Side-chain recognition between a minibinder and a Ger(x)C family protein

The target was a Ger(x)C family spore germination C-terminal domain-containing protein from Bacillaceae.

Target sequence: MIRWGKLLISHHLKFQQKIGKKNPKKAPLLRNDGAFFVRNNRLEGWLSETDLNGLRWMDEKNVRSPVWIIENDSAVVSVVIEKPKITISPIMSSKPILFNIRVEVQAGINEKIKEISDKELITKTEDIIKLEILKSFEKGIEINADIYKLGESLYRQNPRKWKEEVKTDSFYLNEHSIKNLKVKVNLVNSGKLKYQDGS

Starting sequence of the 80-residue binder: PMNKEELDELLNFLEAIPHYFRKNGIPMPIHAKIFSLDPEGFGDPDSLLAITVGTEDDKAREIFQKFLKKYLEDFQKRKR

Co-folded model of the target and the binder:
Amino acid sequence: MIRWGKLLISHHLKFQQKIGKKNPKKAPLLRNDGAFFVRNNRLEGWLSETDLNGLRWMDEKNVRSPVWIIENDSAVVSVVIEKPKITISPIMSSKPILFNIRVEVQAGINEKIKEISDKELITKTEDIIKLEILKSFEKGIEINADIYKLGESLYRQNPRKWKEEVKTDSFYLNEHSIKNLKVKVNLVNSGKLKYQDGS
Amino acid sequence: PMNKEELDELLNFLEAIPHYFRKNGIPMPIHAKIFSLDPEGFGDPDSLLAITVGTEDDKAREIFQKFLKKYLEDFQKRKR
């Protein structure tokens, strides 16, 4: 689910497609496949849902996101990630301005296929989230898109600095703009698993 | 630069898409939303817009892209 702050227009450009099989009552579900990015009446590019995977970790309104831990091409465990808490800290003294980002999430085990220690589960989940955040940022940079709205974060925290940077054409982002990214996964062990395993 | 007139023109494009799809026998549906990624909001000449697209069909997305690109190019020519 992609949520980018100010919604200007929402249109449902829809024809009902007839689905005459097992669930004729269900309308087709429209899913977000990605986004086109437009600047100065130019199409800057397209980023797919996969390219934008990192957005889910940068949205505090994200309710539940599943992550699969895979080892040797086999599923090991599924976790559900909830309640991202994001802190974006501009480094006002840097030129260009750089950003420190901290993402803290809660993870619950959804399905356990193979044994994995809590420490390994946490580390692998943090690495997956970190990689997705950085990859999506890089994809945005390739088309000059500030997909995490780091500029808006600067504006909200220091509007004078933001206006100064814009006025002097000094604000820009590149692949180095995220100076430090820290991801902390808080594993919430299910008491249900302990009770259900009481045999 | 994307101002109110330009946003209205983009809205007209989005409203015309179902007609183009029907005329070309293209599968529907499409869902589109427009967001401003400009920290100060819409109205800056360099503001960035994200147009999220939801479809049942990759082909519908590709055709939407083609029409969007053509529309934007034609709009730029009219502004000259």
């Amino acid at each position: 689910m992609i949520r980018w702050g100010k919604l200007l227009i929402s249109h449902h450009l829809k024809f009902q497609q007839k689905i005459g099989k097992k669930n004729p009552k269900k309308a087709p579900l429209l899913r977000n496949d990605g986004a086109f990015f437009v600047r100065n009446n130019r199409l800057e590019g397209w980023l797919s849902e996969t390219d934008l995977n990192g957005l889910r970790w940068m949205d505090e309104k994200n309710v539940r996101s599943p992550v699969w831990i895979i080892e040797n091409d086999s599923a090991v465990v599924s976790v559900v990630i909830e309640k991202p808490k994001i802190t974006i800290s501009p480094i006002m003294s840097s030129k260009p301005i750089l950003f420190n980002i901290r993402v803290e999430v809660q993870a619950g085990i959804n399905e356990k296929i193979k044994e994995i220690s809590d420490k390994e589960l946490i580390t692998k989940t943090e690495d997956i989230i970190k990689l997705e955040i950085l990859k999506s940022f890089e994809k945005g940079i390739e088309i000059n898109a500030d997909i995490y709205k780091l500029g808006e974060s600067l504006y909200r925290q220091n509007p004078r600095k933001w206006k100064e940077e814009v006025k002097t054409d000094s604000f820009y982002l590149n692949e180095h703009s995220i100076k430090n990214l820290k991801v902390k996964v808080n594993l919430v062990n299910s008491g249900k698993l302990k009770y259900q395993d009481g045999s | 630069p994307m101002n109110k007139e330009e946003l209205d023109e983009l809205l007209n494009f989005l409203e015309a898409i179902p007609h183009y799809f029907r005329k070309n026998g293209i599968p529907m549906p499409i869902h589109a939303k427009i967001f401003s990624l400009d920290p100060e909001g819409f109205g800056d000449p360099d503001s960035l817009l994200a147009i999220t697209v939801g479809t049942e069909d990759d082909k519908a997305r590709e055709i939407f892209q083609k029409f969007l690109k053509k529309y934007l190019e034609d709009f730029q020519k009219r502004k000259r």

All structures and effects on binding described here came from computation, not from measurement.

The first variant put alanine in place of Thr52, which lay on the binder's second strand against the target's Ile2 and Trp4, and asparagine in place of Gln76, which hydrogen-bonded from the second helix to the target's Asn40 backbone. The pair could be called neutral for predicted binding, and the starting design remained the parent sequence. The pose shifted, Ala52 made only glancing contacts, and Asn76 bonded to the target's Asn41 backbone instead. Neither original side chain appeared indispensable.

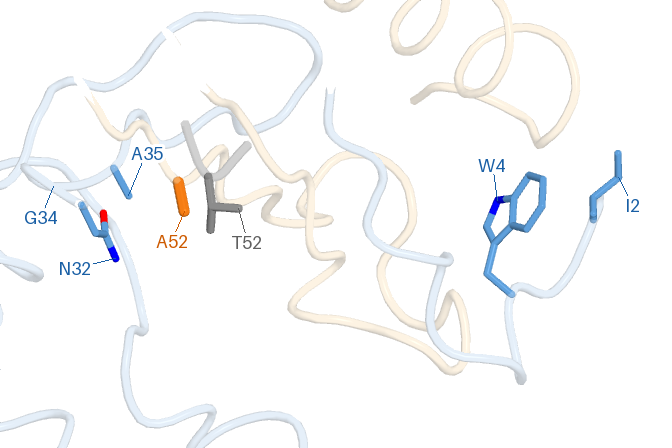
Alanine in place of Thr52 near target Ile2, Trp4 and Ala35, with the old side chain gray, the new one orange and target residues blue. The close-ups each come from a single predicted structure, whose polar contacts are dashed; the text follows the consensus of the predictions, so the two can differ.

Next came isoleucine in place of Met28, a loop residue touching the target's Lys14 and Phe15, and leucine in place of Thr52. Evaluated together, the mutations hurt predicted binding. Ile28 had no lasting partner, Leu52 moved to the target's Asn32 and Ala35, and the binder's first helix lost contacts. Isoleucine may have lacked methionine's reach, or leucine may have fitted poorly.

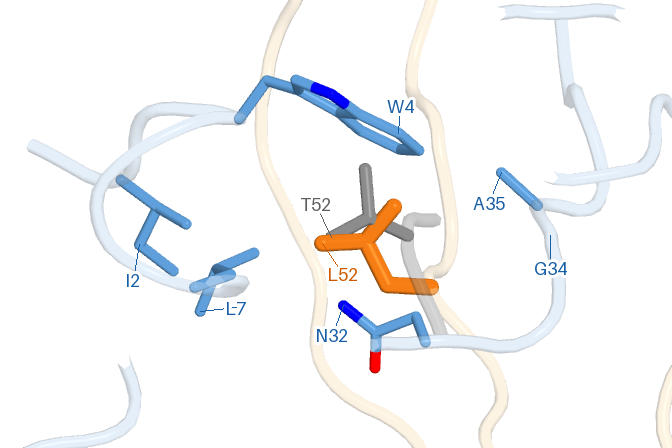
Leucine in place of Thr52, with target Ile2, Trp4, Asn32 and Ala35.

Another variant carried aspartate in place of Leu48 and tryptophan in place of Gln65. The second-strand leucine had rested on the target's Phe37, Arg39 and Ala145, the second-helix glutamine on its Phe36 and Leu43. The computed outcome was a greatly destabilized complex. No reliable pose emerged, so a partly buried charge and an oversized ring both remained possible causes.

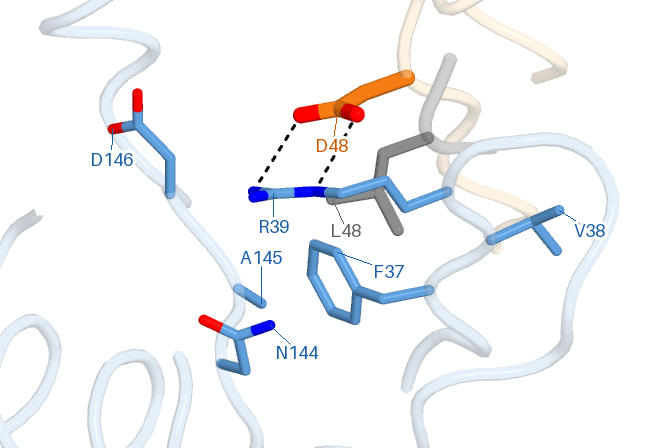
Aspartate in place of Leu48, with target Phe37, Arg39, Ala145 and Asp146.

Valine in place of Pro18, which met the target's Leu13 from the first helix, accompanied tryptophan in place of Arg61, which met its Phe36 and Trp46 from the second. According to the model, these mutations likely diminished binding severely. The binder could not be placed with confidence. A rigid indole may have fitted badly where a flexible arginine had lain along aromatic rings.

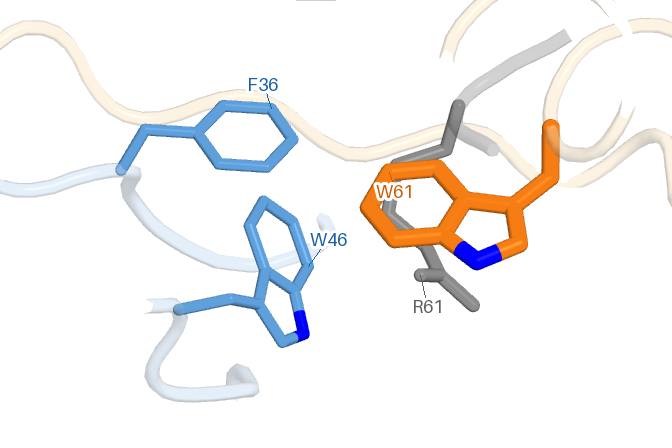
Tryptophan in place of Arg61, superimposed on the parent's pose, with target Phe36 and Trp46.

Methionine in place of Leu49, whose backbone paired with the target's Val38, was combined with glutamine in place of Glu56, a loop residue on the target's Pro28. Against the target, this made for a far worse predicted binder. Met49 kept the pairing and added packing on Val38, but Gln56 only grazed Pro28, and the binder's first strand lost contacts at Lys33 and Ile34. Those distant losses may have outweighed the local gain.

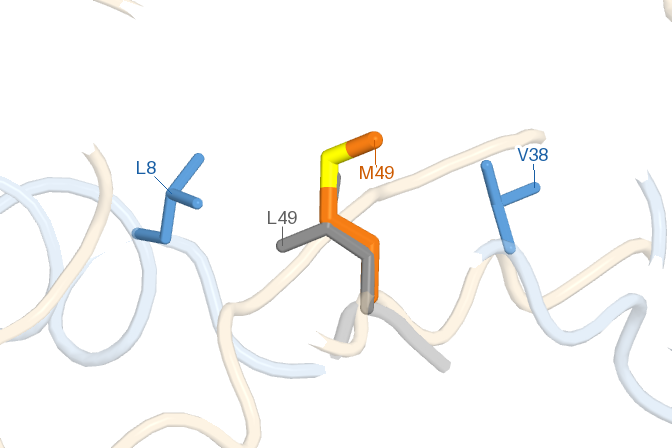
Methionine in place of Leu49, with target Leu8 and Val38.

The following variant had leucine in place of Glu40 and serine in place of Leu72. The loop glutamate had touched the target's Tyr155 and hydrogen-bonded to its Trp162; the second-helix leucine had nestled among its Val38, Asn41, Arg42 and Leu43. The pair ranked as a heavy loser for predicted binding. No dependable pose was found. Serine probably left a nonpolar patch uncovered, though losing the glutamate could also have mattered.

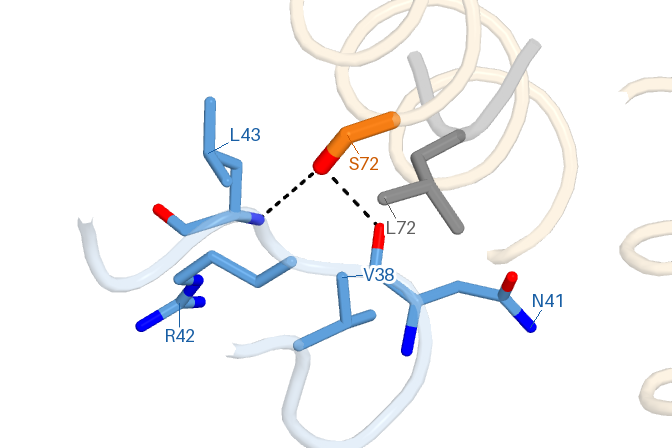
Serine in place of Leu72, with target Val38, Asn41, Arg42 and Leu43.

Serine in place of Pro45, a loop residue brushing the target's Asn40, came with glutamate in place of Lys69, which brushed its Leu43 from the second helix. On evaluation, the mutations helped predicted binding, and this variant became the parent sequence. Glu69 settled against Leu43 while Ser45 stayed peripheral. Elsewhere the binder's Ile30 and Glu40 each lost a hydrogen bond, so the contacts did not readily explain the gain.

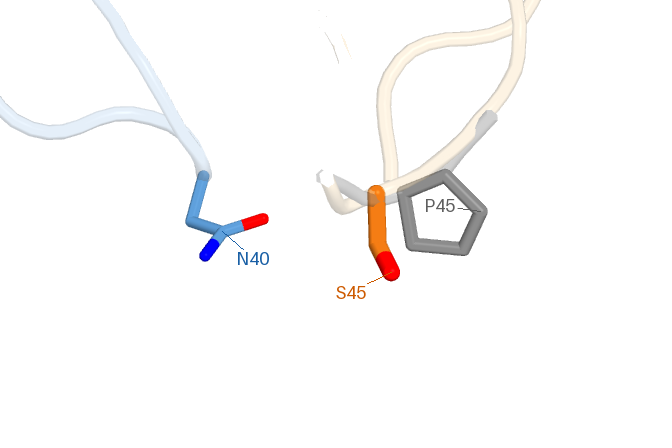
Serine in place of Pro45, with target Asn40.

On the first strand, tyrosine in place of Ile34, which now only skimmed the target's Leu7 and Ile9, was paired with isoleucine in place of Phe35, which lay on its Trp4. The modelled result was a destabilized complex. The pose moved, and although Tyr34 reached the target's Leu8, Ile35 held no steady contact. Loss of ring-against-ring packing was a plausible cause.

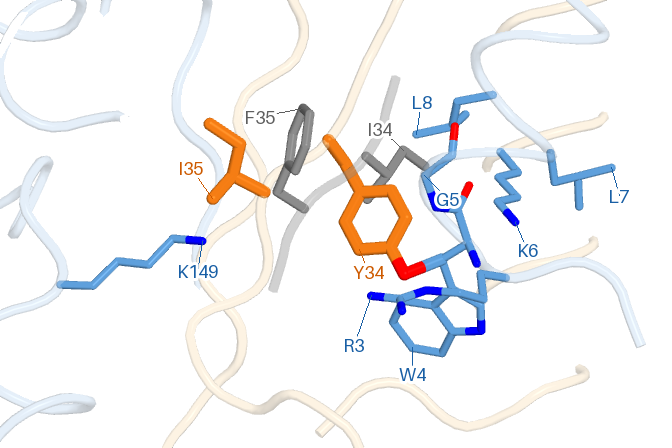
Tyrosine in place of Ile34 and isoleucine in place of Phe35, with target Trp4, Leu7 and Leu8.

Glutamate in place of Asp38, a loop residue just touching the target's Glu152, was tried with phenylalanine in place of Leu49, the backbone partner of its Val38. By the model's account, the pair likely weakened binding. Phe49 preserved the backbone bond without adding packing, and Glu38 grazed the target's Met1. The pose shifted, perhaps to accommodate the ring, but no lost contact accounted for the decline.

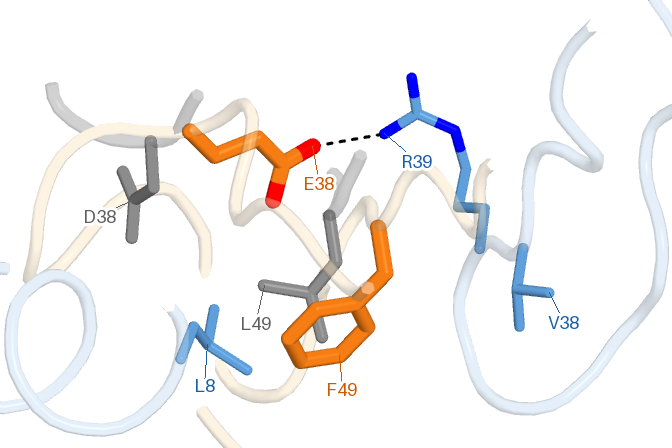
Glutamate in place of Asp38 and phenylalanine in place of Leu49, with target Leu8, Val38 and Arg39.

The second strand then received glutamine in place of Leu48, which packed on the target's Phe37, Arg39 and Ala145, and lysine in place of Gly54, which lay loosely beside its Arg31, Asn32 and Asp33. These mutations made for a far better predicted binder and were carried forward in the new parent sequence. Gln48 hydrogen-bonded to Arg39, while Lys54 lay along the target's Leu30 and formed a salt bridge with Asp33. Although the binder's Val53 and Thr55 lost backbone bonds to Asp33, a matched polar partner at each end of the strand probably more than compensated.

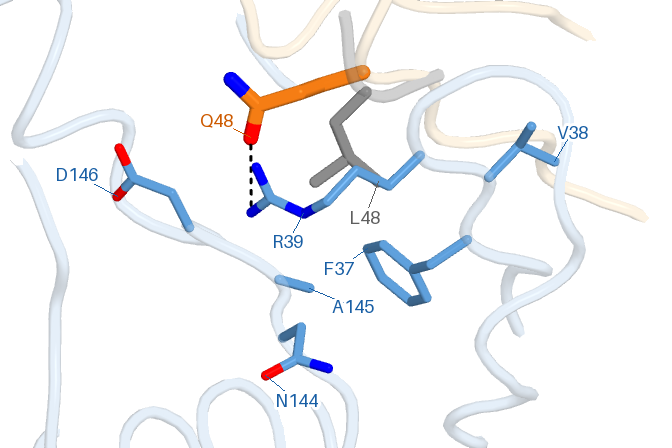
Glutamine in place of Leu48, with target Phe37, Arg39, Ala145 and Asp146.

Phenylalanine in place of Leu37, a loop residue against the target's Trp4, Phe37 and Lys149, was joined by phenylalanine in place of Thr52, which contacted its Ile2 and Trp4. This variant could be called a decided loser for predicted binding. Both rings missed Trp4, the first meeting the target's Glu152 and the second its Ala35 and Leu55. The pose shifted and the binder's first helix lost contacts, suggesting too much bulk around Trp4.

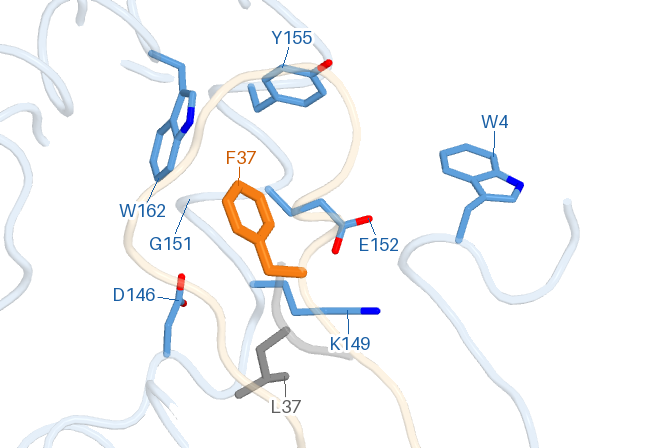
Phenylalanine in place of Leu37, with target Trp4, Lys149 and Glu152.

Leucine in place of Ala50, which faced the target's Trp4 and Phe37 from the second strand, came with tryptophan in place of Phe75, which touched its Asn41 from the second helix. When evaluated, they badly hurt predicted binding. Trp75 retained Asn41, but Leu50 traded Trp4 for the target's Ala35. The pose shifted, bringing the binder's Asp38 near the like-charged target Glu152. The alanine site probably had little spare room.

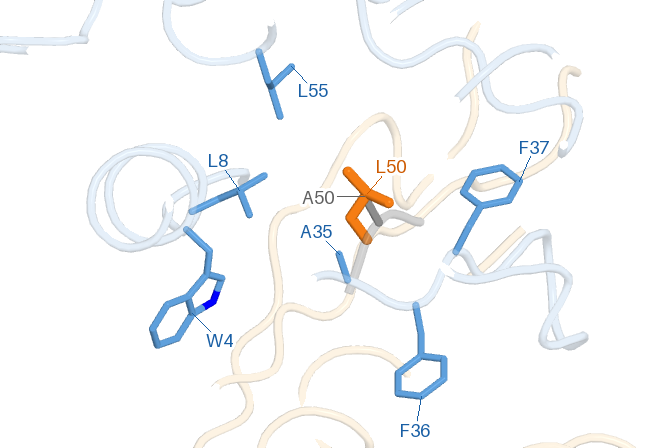
Leucine in place of Ala50, with target Trp4, Ala35 and Phe37.

A further variant combined phenylalanine in place of Ile26, a loop residue with no regular target partner, and leucine in place of Thr52, the neighbor of the target's Ile2 and Trp4. The predicted outcome was a much less stable complex. Phe26 reached the target's Phe15, but Leu52 kept only Ile2, and first-helix contacts again fell away. Every enlargement at position 52 had accompanied a decline, whereas alanine had been tolerated, which pointed to a size limit.

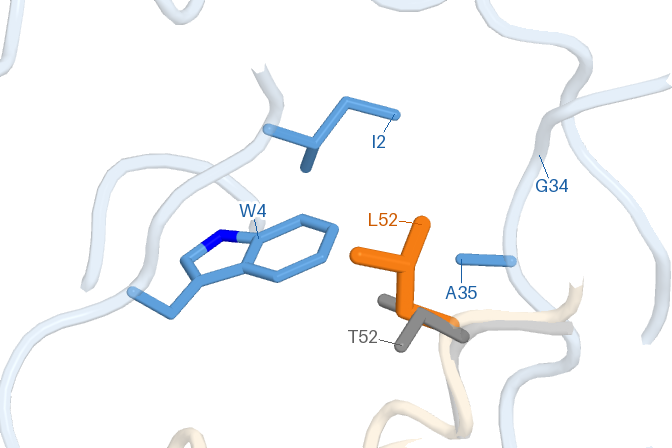
Leucine in place of Thr52, with target Ile2, Trp4, Gly34 and Ala35.

Arginine in place of Glu15 was tested with glutamine in place of Lys54. The first-helix glutamate had hydrogen-bonded to the target's His11, and the lysine had formed the salt bridge to its Asp33. The model indicated that binding likely diminished sharply. Arg15 scarcely reached His11, and Gln54 bonded to the target's Asn32 instead of Asp33. That neutral hydrogen bond seemed a poor exchange for the two interactions lost.

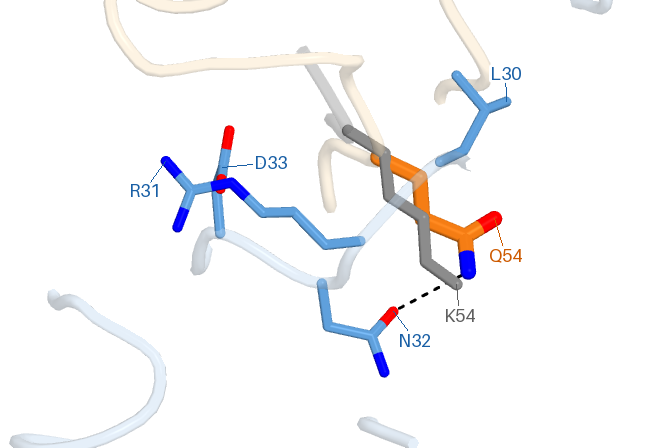
Glutamine in place of Lys54, with target Leu30, Arg31, Asn32 and Asp33.

Tyrosine in place of Lys54, the partner of the target's Leu30 and Asp33, accompanied glutamine in place of Arg61, which lay on its Phe36 and Trp46. The two made for a much poorer predicted binder. Gln61 kept both aromatic contacts, while Tyr54 moved to the target's Arg31 and Asn32 in a shifted pose. The missing salt bridge was again a likely contributor.

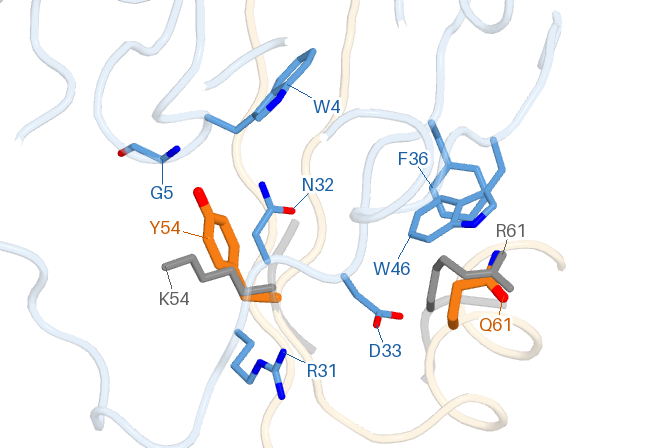
Tyrosine in place of Lys54 and glutamine in place of Arg61, with target Asn32, Asp33, Phe36 and Trp46.

Isoleucine in place of Leu11, which touched the target's Ile9 and Ser10 from the first helix, was paired with valine in place of Ala32, a first-strand backbone partner of its His11. The variant counted as a loser for predicted binding. Val32 kept its backbone bond, but Ile11 disengaged and the binder's Glu15 left His11. As the binder's Leu14, Pro18 and Phe21 gained contacts, the beta-branched residues appeared to have repositioned the helix.

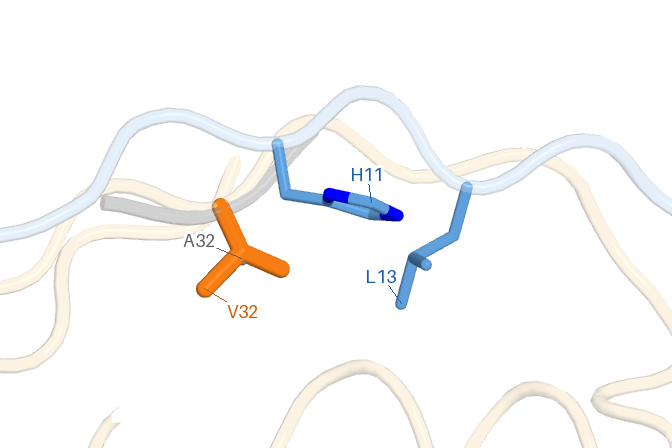
Valine in place of Ala32, with target His11 and Leu13.

Asparagine in place of Asp8, a first-helix residue skimming the target's Ile9, came with tryptophan in place of Gln76, which now rested on its Asn41 and Arg42. In the evaluation, they greatly hurt predicted binding. Asn8 had no stable contact and Trp76 kept only Asn41. The pose shifted and the binder's Ile34 lost its backbone bond to Ile9, although the local changes did not show why.

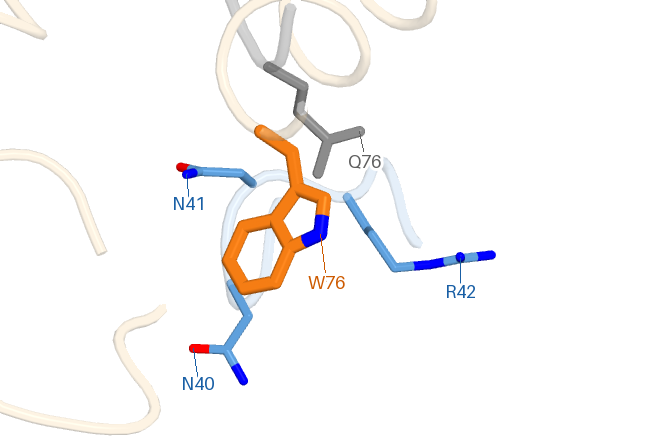
Tryptophan in place of Gln76, with target Asn40, Asn41 and Arg42.

The second helix received methionine in place of Arg61, the partner of the target's Phe36 and Trp46, and leucine in place of Phe75, the partner of its Asn41. The computed outcome was a strongly destabilized complex. Both new residues kept those contacts, yet the binder's Glu15 and Asp38 lost hydrogen bonds elsewhere. Arginine's charge or phenylalanine's size may have mattered in ways the contacts did not reveal.

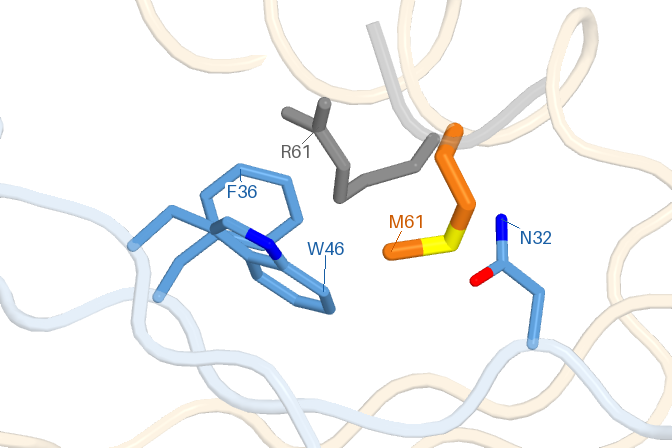
Methionine in place of Arg61, with target Asn32, Phe36 and Trp46.

The best design, predicted to bind far better than the start, thus carried Ser45, Gln48, Lys54 and Glu69.

Final sequence: PMNKEELDELLNFLEAIPHYFRKNGIPMPIHAKIFSLDPEGFGDSDSQLAITVKTEDDKAREIFQKFLEKYLEDFQKRKR

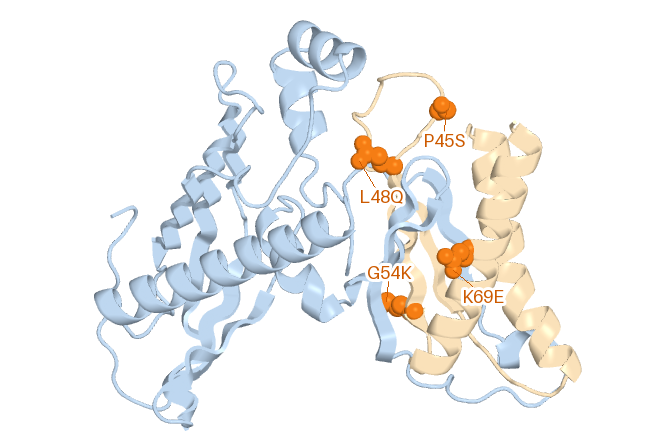
The final complex, with the target pale blue, the binder pale orange and the mutated side chains as orange spheres.

The predictions favored a binder that paired two strands with the target's backbone: binder residues 30 to 34 along target Leu8 to Leu13, and 49 to 55 along target Arg31 to Val38. At the ends of the second strand they favored neutral, polar Gln48 for the target's Arg39 and positive Lys54 for its Asp33. Around the target's Trp4, they favored aromatic Phe35, aliphatic Leu37 and small residues at 50 and 52. The binder's first helix offered Leu11 to target Ile9 and Glu15 to target His11. Its second offered long, charged Arg61 to target Phe36 and Trp46, and nonpolar Leu72 to target Val38 and Leu43.

The predictions disfavored variants that added bulk near Trp4, removed the charge at 54, replaced Arg61, or put aspartate at 48 or serine at 72. Because every variant carried two mutations, each of these preferences remained an inference.